# Side-chain substitutions in a minibinder against thioredoxin

The target was thioredoxin, a small redox protein that reduces disulfides through a pair of active-site cysteines. The site lay mostly in loops around those cysteines, where a tryptophan and neighbouring nonpolar residues were bordered by charged side chains.

Target sequence: MAEVIHATKNDFDKLLADNAVVLVDFWATWCGPCRMVAPIMEQLAVKYAGRAVIAKVDVDEQNELAERFSVMSIPTVIVFKNGTAAAKSVGSRSFDNYCDMLDGALA

Starting design, a helical minibinder of 91 residues: SLEEFEEFYADVARFMEERGLDYQVMSAALYRVLRHLARHGDEGFEELKAEFRRFMIENGDEDLVEENWEDIERLIDRFARLMREYIREHQ

Predicted complex (target, then binder):
């Protein structure tokens, strides 16, 4: 399905184990710049359907995940390849930027 | 409210750009405020702000930070007030 996955600490490791490439957006509802990224994540989910999974982690609800990956500000986007962080982007970025990150991981 | 956070972030972005201050440093500070309030409440909050002021001075333009610190502190305090309400609503 071409939709953004809302990941939690309880299902995160399975998500990475089941999918070769996963992009994760660390965000919160109070974060203005994070809301600018949200529509981009929806676009990425459509574009990369069947090739990569697009996920979001709410740092207010999943602070353990934010700590685990040393997230120091939001939004932060991390692309995982085969369970390992392969690319990271801090701050809101363009659709093309995230595509470049995903394309690099999909090599 | 989400509207109040939107107004806050717009004000911060404008302030930081107009004064030539590094927005990413402020963004990281706001995230630390969230983590501190969630974990410790108000305990040690003044110490957190003092540590942040020292960090900005040591890693930036001391005169610029000192000239703007009162306004920076007001923004931090404003975020903390909004965040305390947000945390209370979601407990």
């Amino acid at each position: 399905m071409a939709e953004v996955i809302h990941a939690t600490k309880n299902d995160f490791d399975k998500l990475l184990a089941d999918n070769a490439v996963v992009l994760v957006d660390f965000w919160a509802t109070w974060c203005g710049p994070c809301r600018m990224v949200a529509p981009i994540m929806e676009q990425l989910a459509v574009k990369y359907a069947g090739r990569a999974v697009i996920a979001k982690v709410d740092v207010d609800e999943q602070n353990e995940l934010a700590e685990r990956f040393s997230v120091m500000s939001i939004p932060t986007v991390i692309v995982f390849k085969n369970g390992t962080a392969a690319a990271k982007s801090v701050g809101s970025r363009s659709f093309d930027n995230y595509c470049d990150m995903l394309d690099g991981a999909l090599a | 409210s989400l509207e109040e956070f939107e107004e806050f972030y717009a004000d911060v972005a404008r302030f930081m750009e107009e004064r030539g201050l590094d927005y990413q440093v402020m963004s990281a500070a706001l995230y630390r405020v969230l983590r501190h309030l969630a974990r410790h409440g108000d305990e040690g909050f003044e110490e957190l702000k003092a540590e942040f002021r020292r960090f900005m001075i040591e890693n930036g333009d001391e005169d610029l930070v000192e000239e703007n610190w009162e306004d920076i502190e007001r923004l931090i305090d404003r975020f903390a007030r909004l965040m305390r309400e947000y945390i209370r609503e979601h407990q």

All structures and binding outcomes here were predicted by computer, and none was measured. Each trial made substitutions in the template, meaning the best binder so far, and was judged against it.

## The tryptophan patch and the periphery

Trial 1 made F79Y in helix 4, where Phe79 had packed against the target's Trp30. Relative to the template, the substitution was judged likely to harm binding. The variant had no reliable pose, but a hydroxyl may have been costly to bury in this nonpolar contact.

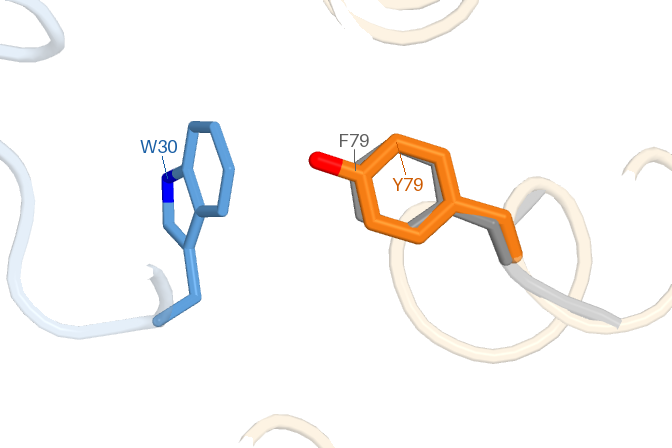
F79Y laid onto the earlier design's pose beside target Trp30, with the old side chain gray, the new one orange and the target blue. In every panel, a dashed line is a polar contact in that particular model; only those that persist from model to model count as bonds in the text.

Trial 2 made F5I in helix 1, where Phe5 had also rested on the target's Trp30. It was predicted to weaken binding. The binder could not be placed with confidence; a shorter, branched isoleucine probably covered the indole less well than a flat ring.

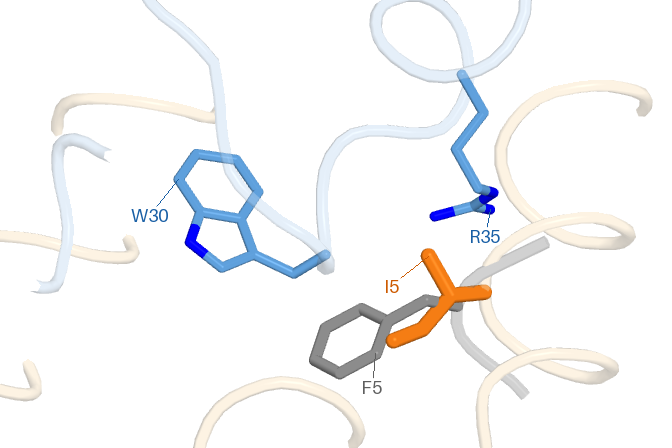
F5I with target Trp30 and Arg35.

Trial 3 made Q24V in helix 2, where Gln24 had only grazed the target's Val90. Under this variant, the modelled interaction was disfavoured. No dependable pose emerged, and so faint an original contact did not explain the loss. Valine's low helix propensity was one possible cause.

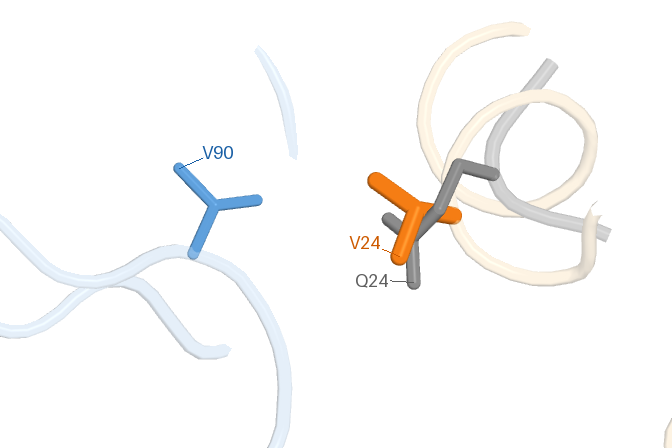
Q24V with target Val90.

Trial 4 made Y86F in helix 4. Tyr86 had hydrogen-bonded to the target's Thr29 and Asp60 while lying against its Trp30. The substitution was rated as likely to be highly detrimental to binding. The pose became uncertain, and since only the hydroxyl was removed, that group appeared important in this template.

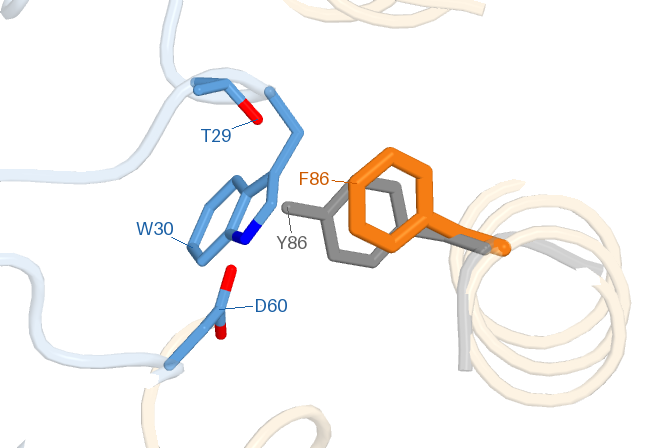
Y86F laid onto the earlier design's pose, with target Thr29, Trp30 and Asp60.

Trial 5 made F5W+Y9M in helix 1. Phe5 had touched the target's Trp30, and Tyr9 had covered its Trp30, Cys31 and Pro33. The pair was predicted to weaken binding greatly, with no well-defined complex. Crowding at position 5 or loss of the ring at position 9 could each have contributed.

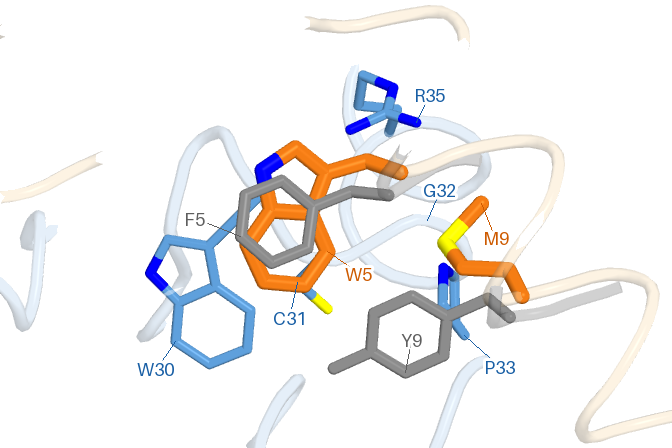
F5W+Y9M laid onto the earlier design's pose, with target Trp30, Cys31, Gly32, Pro33 and Arg35.

## The acidic rim and the active-site edge

Trial 6 made A38K in helix 2, where Ala38 had lacked any lasting target contact. The computed interaction was favoured, and the variant became the template. Lys38 formed a salt bridge with the target's Asp60 and a hydrogen bond to that residue's backbone. The longer side chain probably helped by spanning a gap that alanine could not.

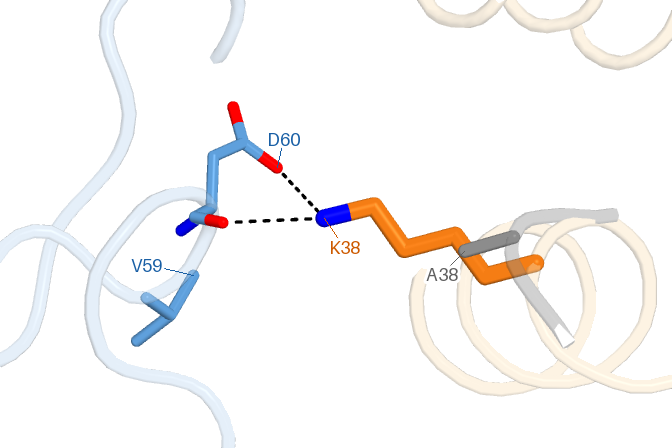
A38K with target Val59 and Asp60.

Trial 7 made Y9E+K38I. Tyr9 had lain across the target's Trp30 through Pro33, and Lys38 had held its Asp60. Binding was expected to suffer severely relative to the template. No convincing pose was found. Putting a charge on a largely nonpolar patch and removing the lysine were both plausible costs, which this trial could not separate.

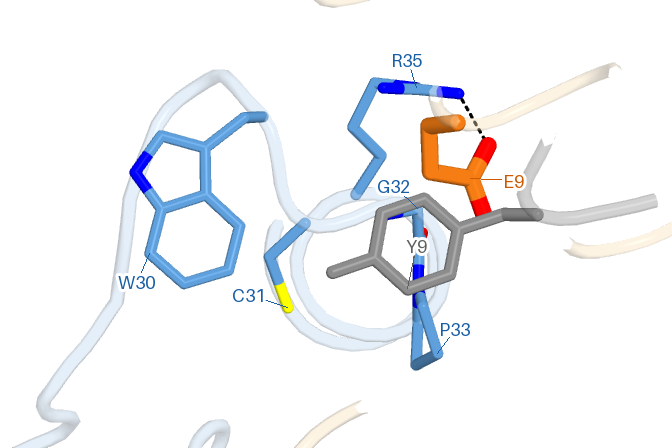
Y9E with target Trp30, Cys31, Gly32, Pro33 and Arg35.

Trial 8 made R39T in helix 2, where Arg39 had made no persistent contact with the target. It was predicted to leave binding about unchanged, and the template kept arginine. Thr39 did not engage the target either, so there was probably little to gain or lose.

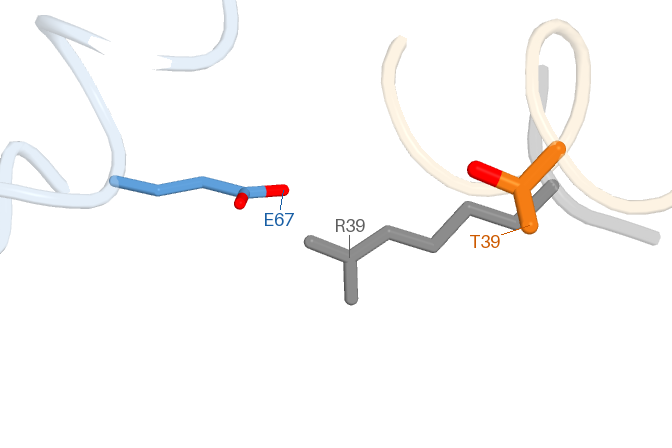
R39T with target Glu67.

Trial 9 made L2Y at the start of helix 1, where Leu2 had leaned on the target's Thr29. The modelled interaction was strongly disfavoured. The binder's placement was left unresolved; a rigid aromatic ring may have been too large for the space that leucine occupied.

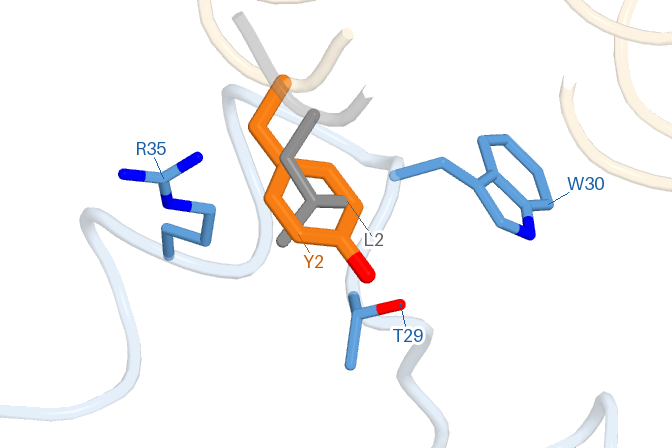
L2Y with target Thr29, Trp30 and Arg35.

## Helix 2 and the target's Met72 loop

Trial 10 made Y31F in helix 2, where Tyr31 had packed along the target's Met72, Ser73 and Ile74. The substitution was judged likely to impair binding. Phe31 kept all three contacts and also reached the target's Val59, so the contacts did not account for the apparent value of the hydroxyl.

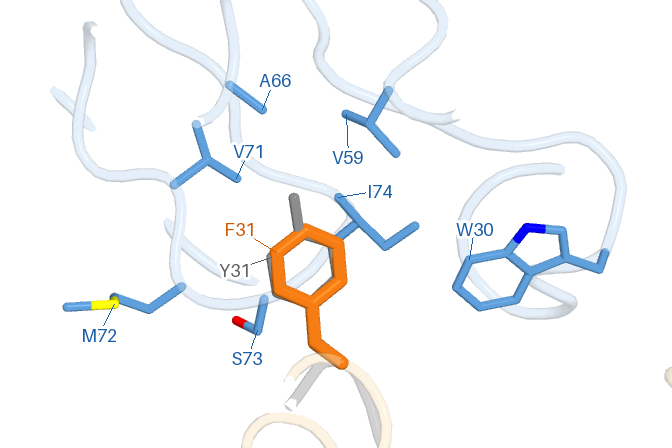
Y31F with nearby target residues, including Val59, Met72, Ser73 and Ile74.

Trial 11 made S27Y+Y86M. Ser27 in helix 2 had hydrogen-bonded to the backbone of the target's Ile74, while Tyr86 had hydrogen-bonded to target Thr29 and touched target Trp30. The pair was predicted to weaken binding sharply. No trustworthy pose remained. Bulk in place of a small polar residue, loss of the helix 4 tyrosine, or both may have been responsible.

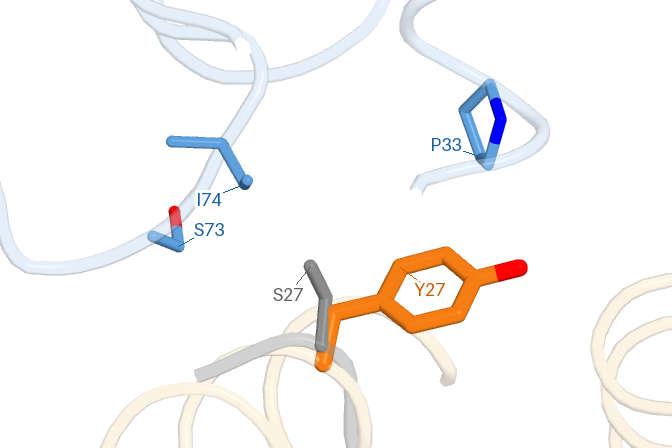
S27Y laid onto the earlier design's pose, with target Pro33, Ser73 and Ile74.

## Salt bridges and adjacent packing

Trial 12 made R35Q in helix 2, where the binder's Arg35 had formed a salt bridge with the target's Glu67. The computed interaction was essentially unaffected, and the template stayed as it was. Gln35 merely brushed the target's Asn63, which suggested that the bridge had contributed little, as is common for ion pairs exposed to water.

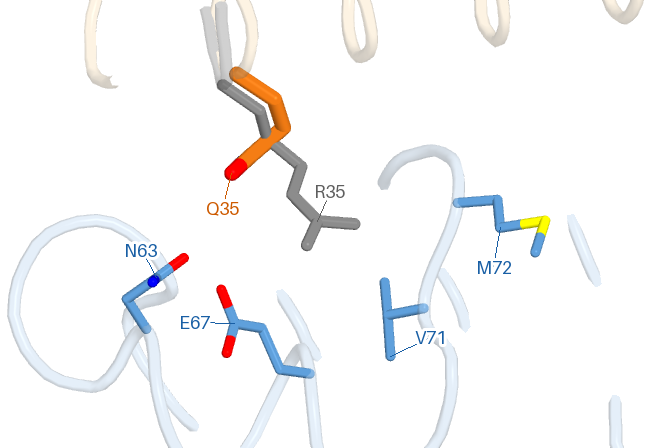
R35Q with target Asn63, Glu67, Val71 and Met72.

Trial 13 made E6D in helix 1. Glu6 had both packed against the target's Arg35 and formed a salt bridge with it. The substitution was predicted to benefit binding and was carried forward with A38K. Asp6 kept the bridge without the packing. With one fewer rotatable bond, aspartate may have lost less freedom in making the same ion pair.

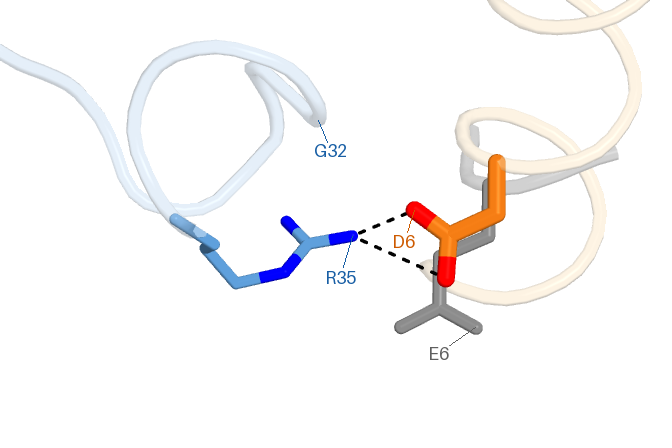
E6D with target Gly32 and Arg35.

Trial 14 made L34A+R35K in helix 2. Leu34 had touched the target's Trp30, and the binder's Arg35 had lain against target Glu67 in a salt bridge. The pair was predicted to strengthen binding greatly, and both substitutions entered the template.

Ala34 still touched target Trp30, and Lys35 kept the bridge. Elsewhere, the binder's Leu2 picked up contact with target Thr29 and its Tyr31 with target Val71, while its Tyr86 lost the hydrogen bond to Thr29. The smaller side chains may have let the binder settle into a better overall fit, although neither could be credited alone.

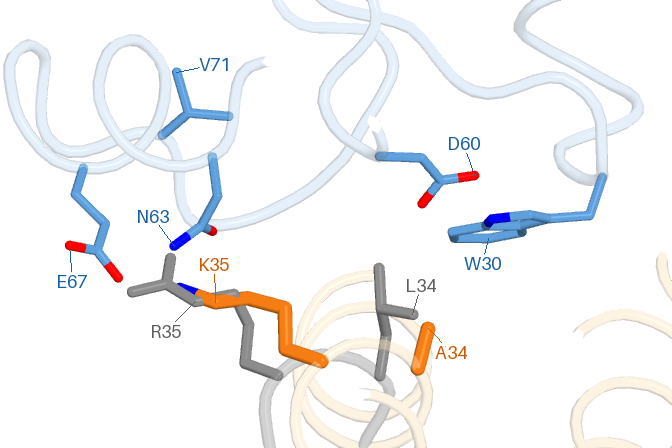
L34A+R35K with target Trp30, Asp60, Asn63, Glu67 and Val71.

## The contact faces of helices 2 and 1

Trial 15 made Y31W. Tyr31 had by then been in contact with the target's Val59 and Val71 through Ile74. Under this variant, the modelled interaction was heavily disfavoured. Trp31 gained the target's Trp30 and Ala66 but lost its Val71 and Ile74, and the bridge from binder Lys35 to target Glu67 disappeared. The larger ring apparently could not sit along the loop as tyrosine had.

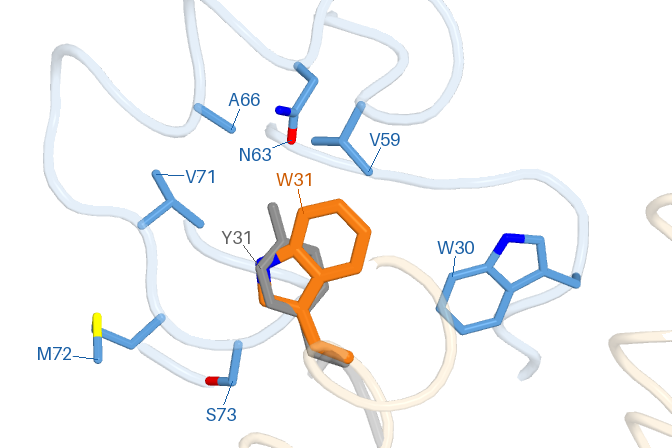
Y31W with target Trp30, Val59, Asn63, Ala66, Val71, Met72 and Ser73.

Trial 16 made K38M, replacing the lysine that had formed a salt bridge with the target's Asp60. It was rated as likely to be neutral for binding and was not kept. Met38 packed against Asp60 instead. The binder's Lys35 and Arg39 lost their bridges to target Glu67, and Lys35 now touched target Val59, hydrogen-bonding to its backbone and to target Asn63. These contacts may have offset the losses, and reach seemed to matter more than charge at position 38.

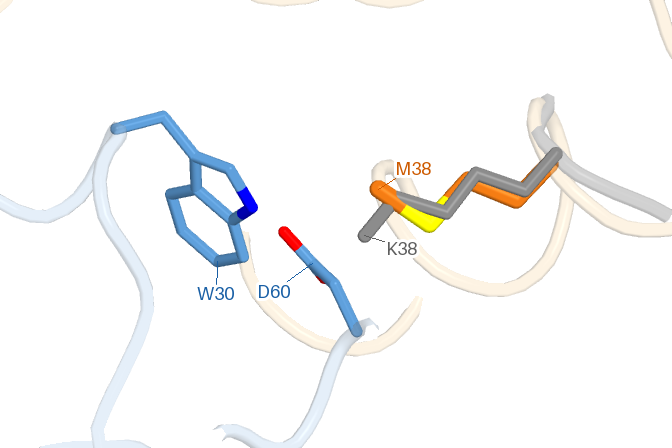
K38M with target Trp30 and Asp60.

Trial 17 made Y9H in helix 1, where Tyr9 had covered the target's Trp30, Cys31, Gly32 and Pro33. It was predicted to weaken binding. His9 retained the last three contacts and added a hydrogen bond to the Gly32 backbone, but no longer reached Trp30. The new bond probably did not repay the lost aromatic packing.

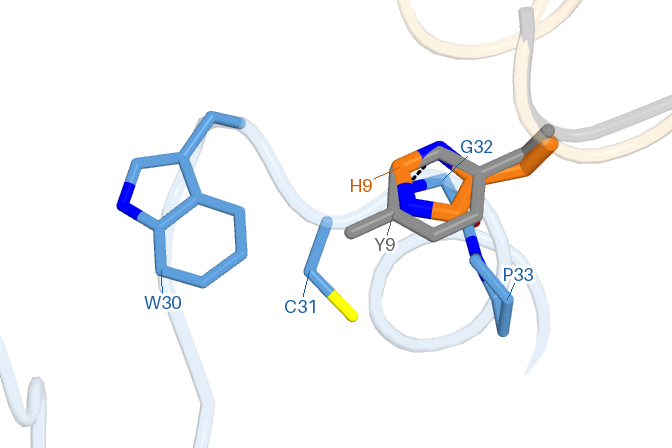
Y9H with target Trp30, Cys31, Gly32 and Pro33.

## The whole interface

The best design overall was the template from trial 14, carrying E6D+L34A+R35K+A38K. Its predicted binding ranked far above that of the start, and its interface was modelled with confidence.

Final sequence: SLEEFDEFYADVARFMEERGLDYQVMSAALYRVAKHLKRHGDEGFEELKAEFRRFMIENGDEDLVEENWEDIERLIDRFARLMREYIREHQ

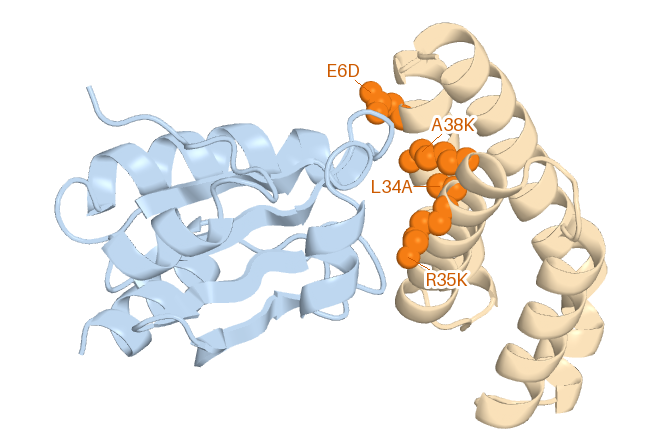
The final complex, with the target pale blue, the binder pale orange and the side chains that differ from the start as orange spheres.

The predictions favoured a binder that surrounded the target's Trp30 with largely nonpolar side chains, here Phe5, Tyr9, Ala34, Phe79, Met83 and Tyr86. The binder's Tyr9 also covered the active site, its Leu2 met target Thr29, and its Tyr31 lay against target Val59 and the Val71 to Ile74 loop.

At the rim, they favoured a short acidic residue at binder position 6, facing target Arg35, and a long side chain at position 38, lysine or methionine, reaching target Asp60. Alanine at binder position 34 and lysine at 35 were favoured as a pair, while salt bridges to target Glu67 appeared dispensable.

The predictions argued against treating the binder's aromatic residues as interchangeable. Changes to avoid were removing the hydroxyl at 31 or 86, adding one at 79, introducing a larger side chain at 2 or 31, and using a smaller one at 5 or 9. Valine at the peripheral position 24 was also disfavoured.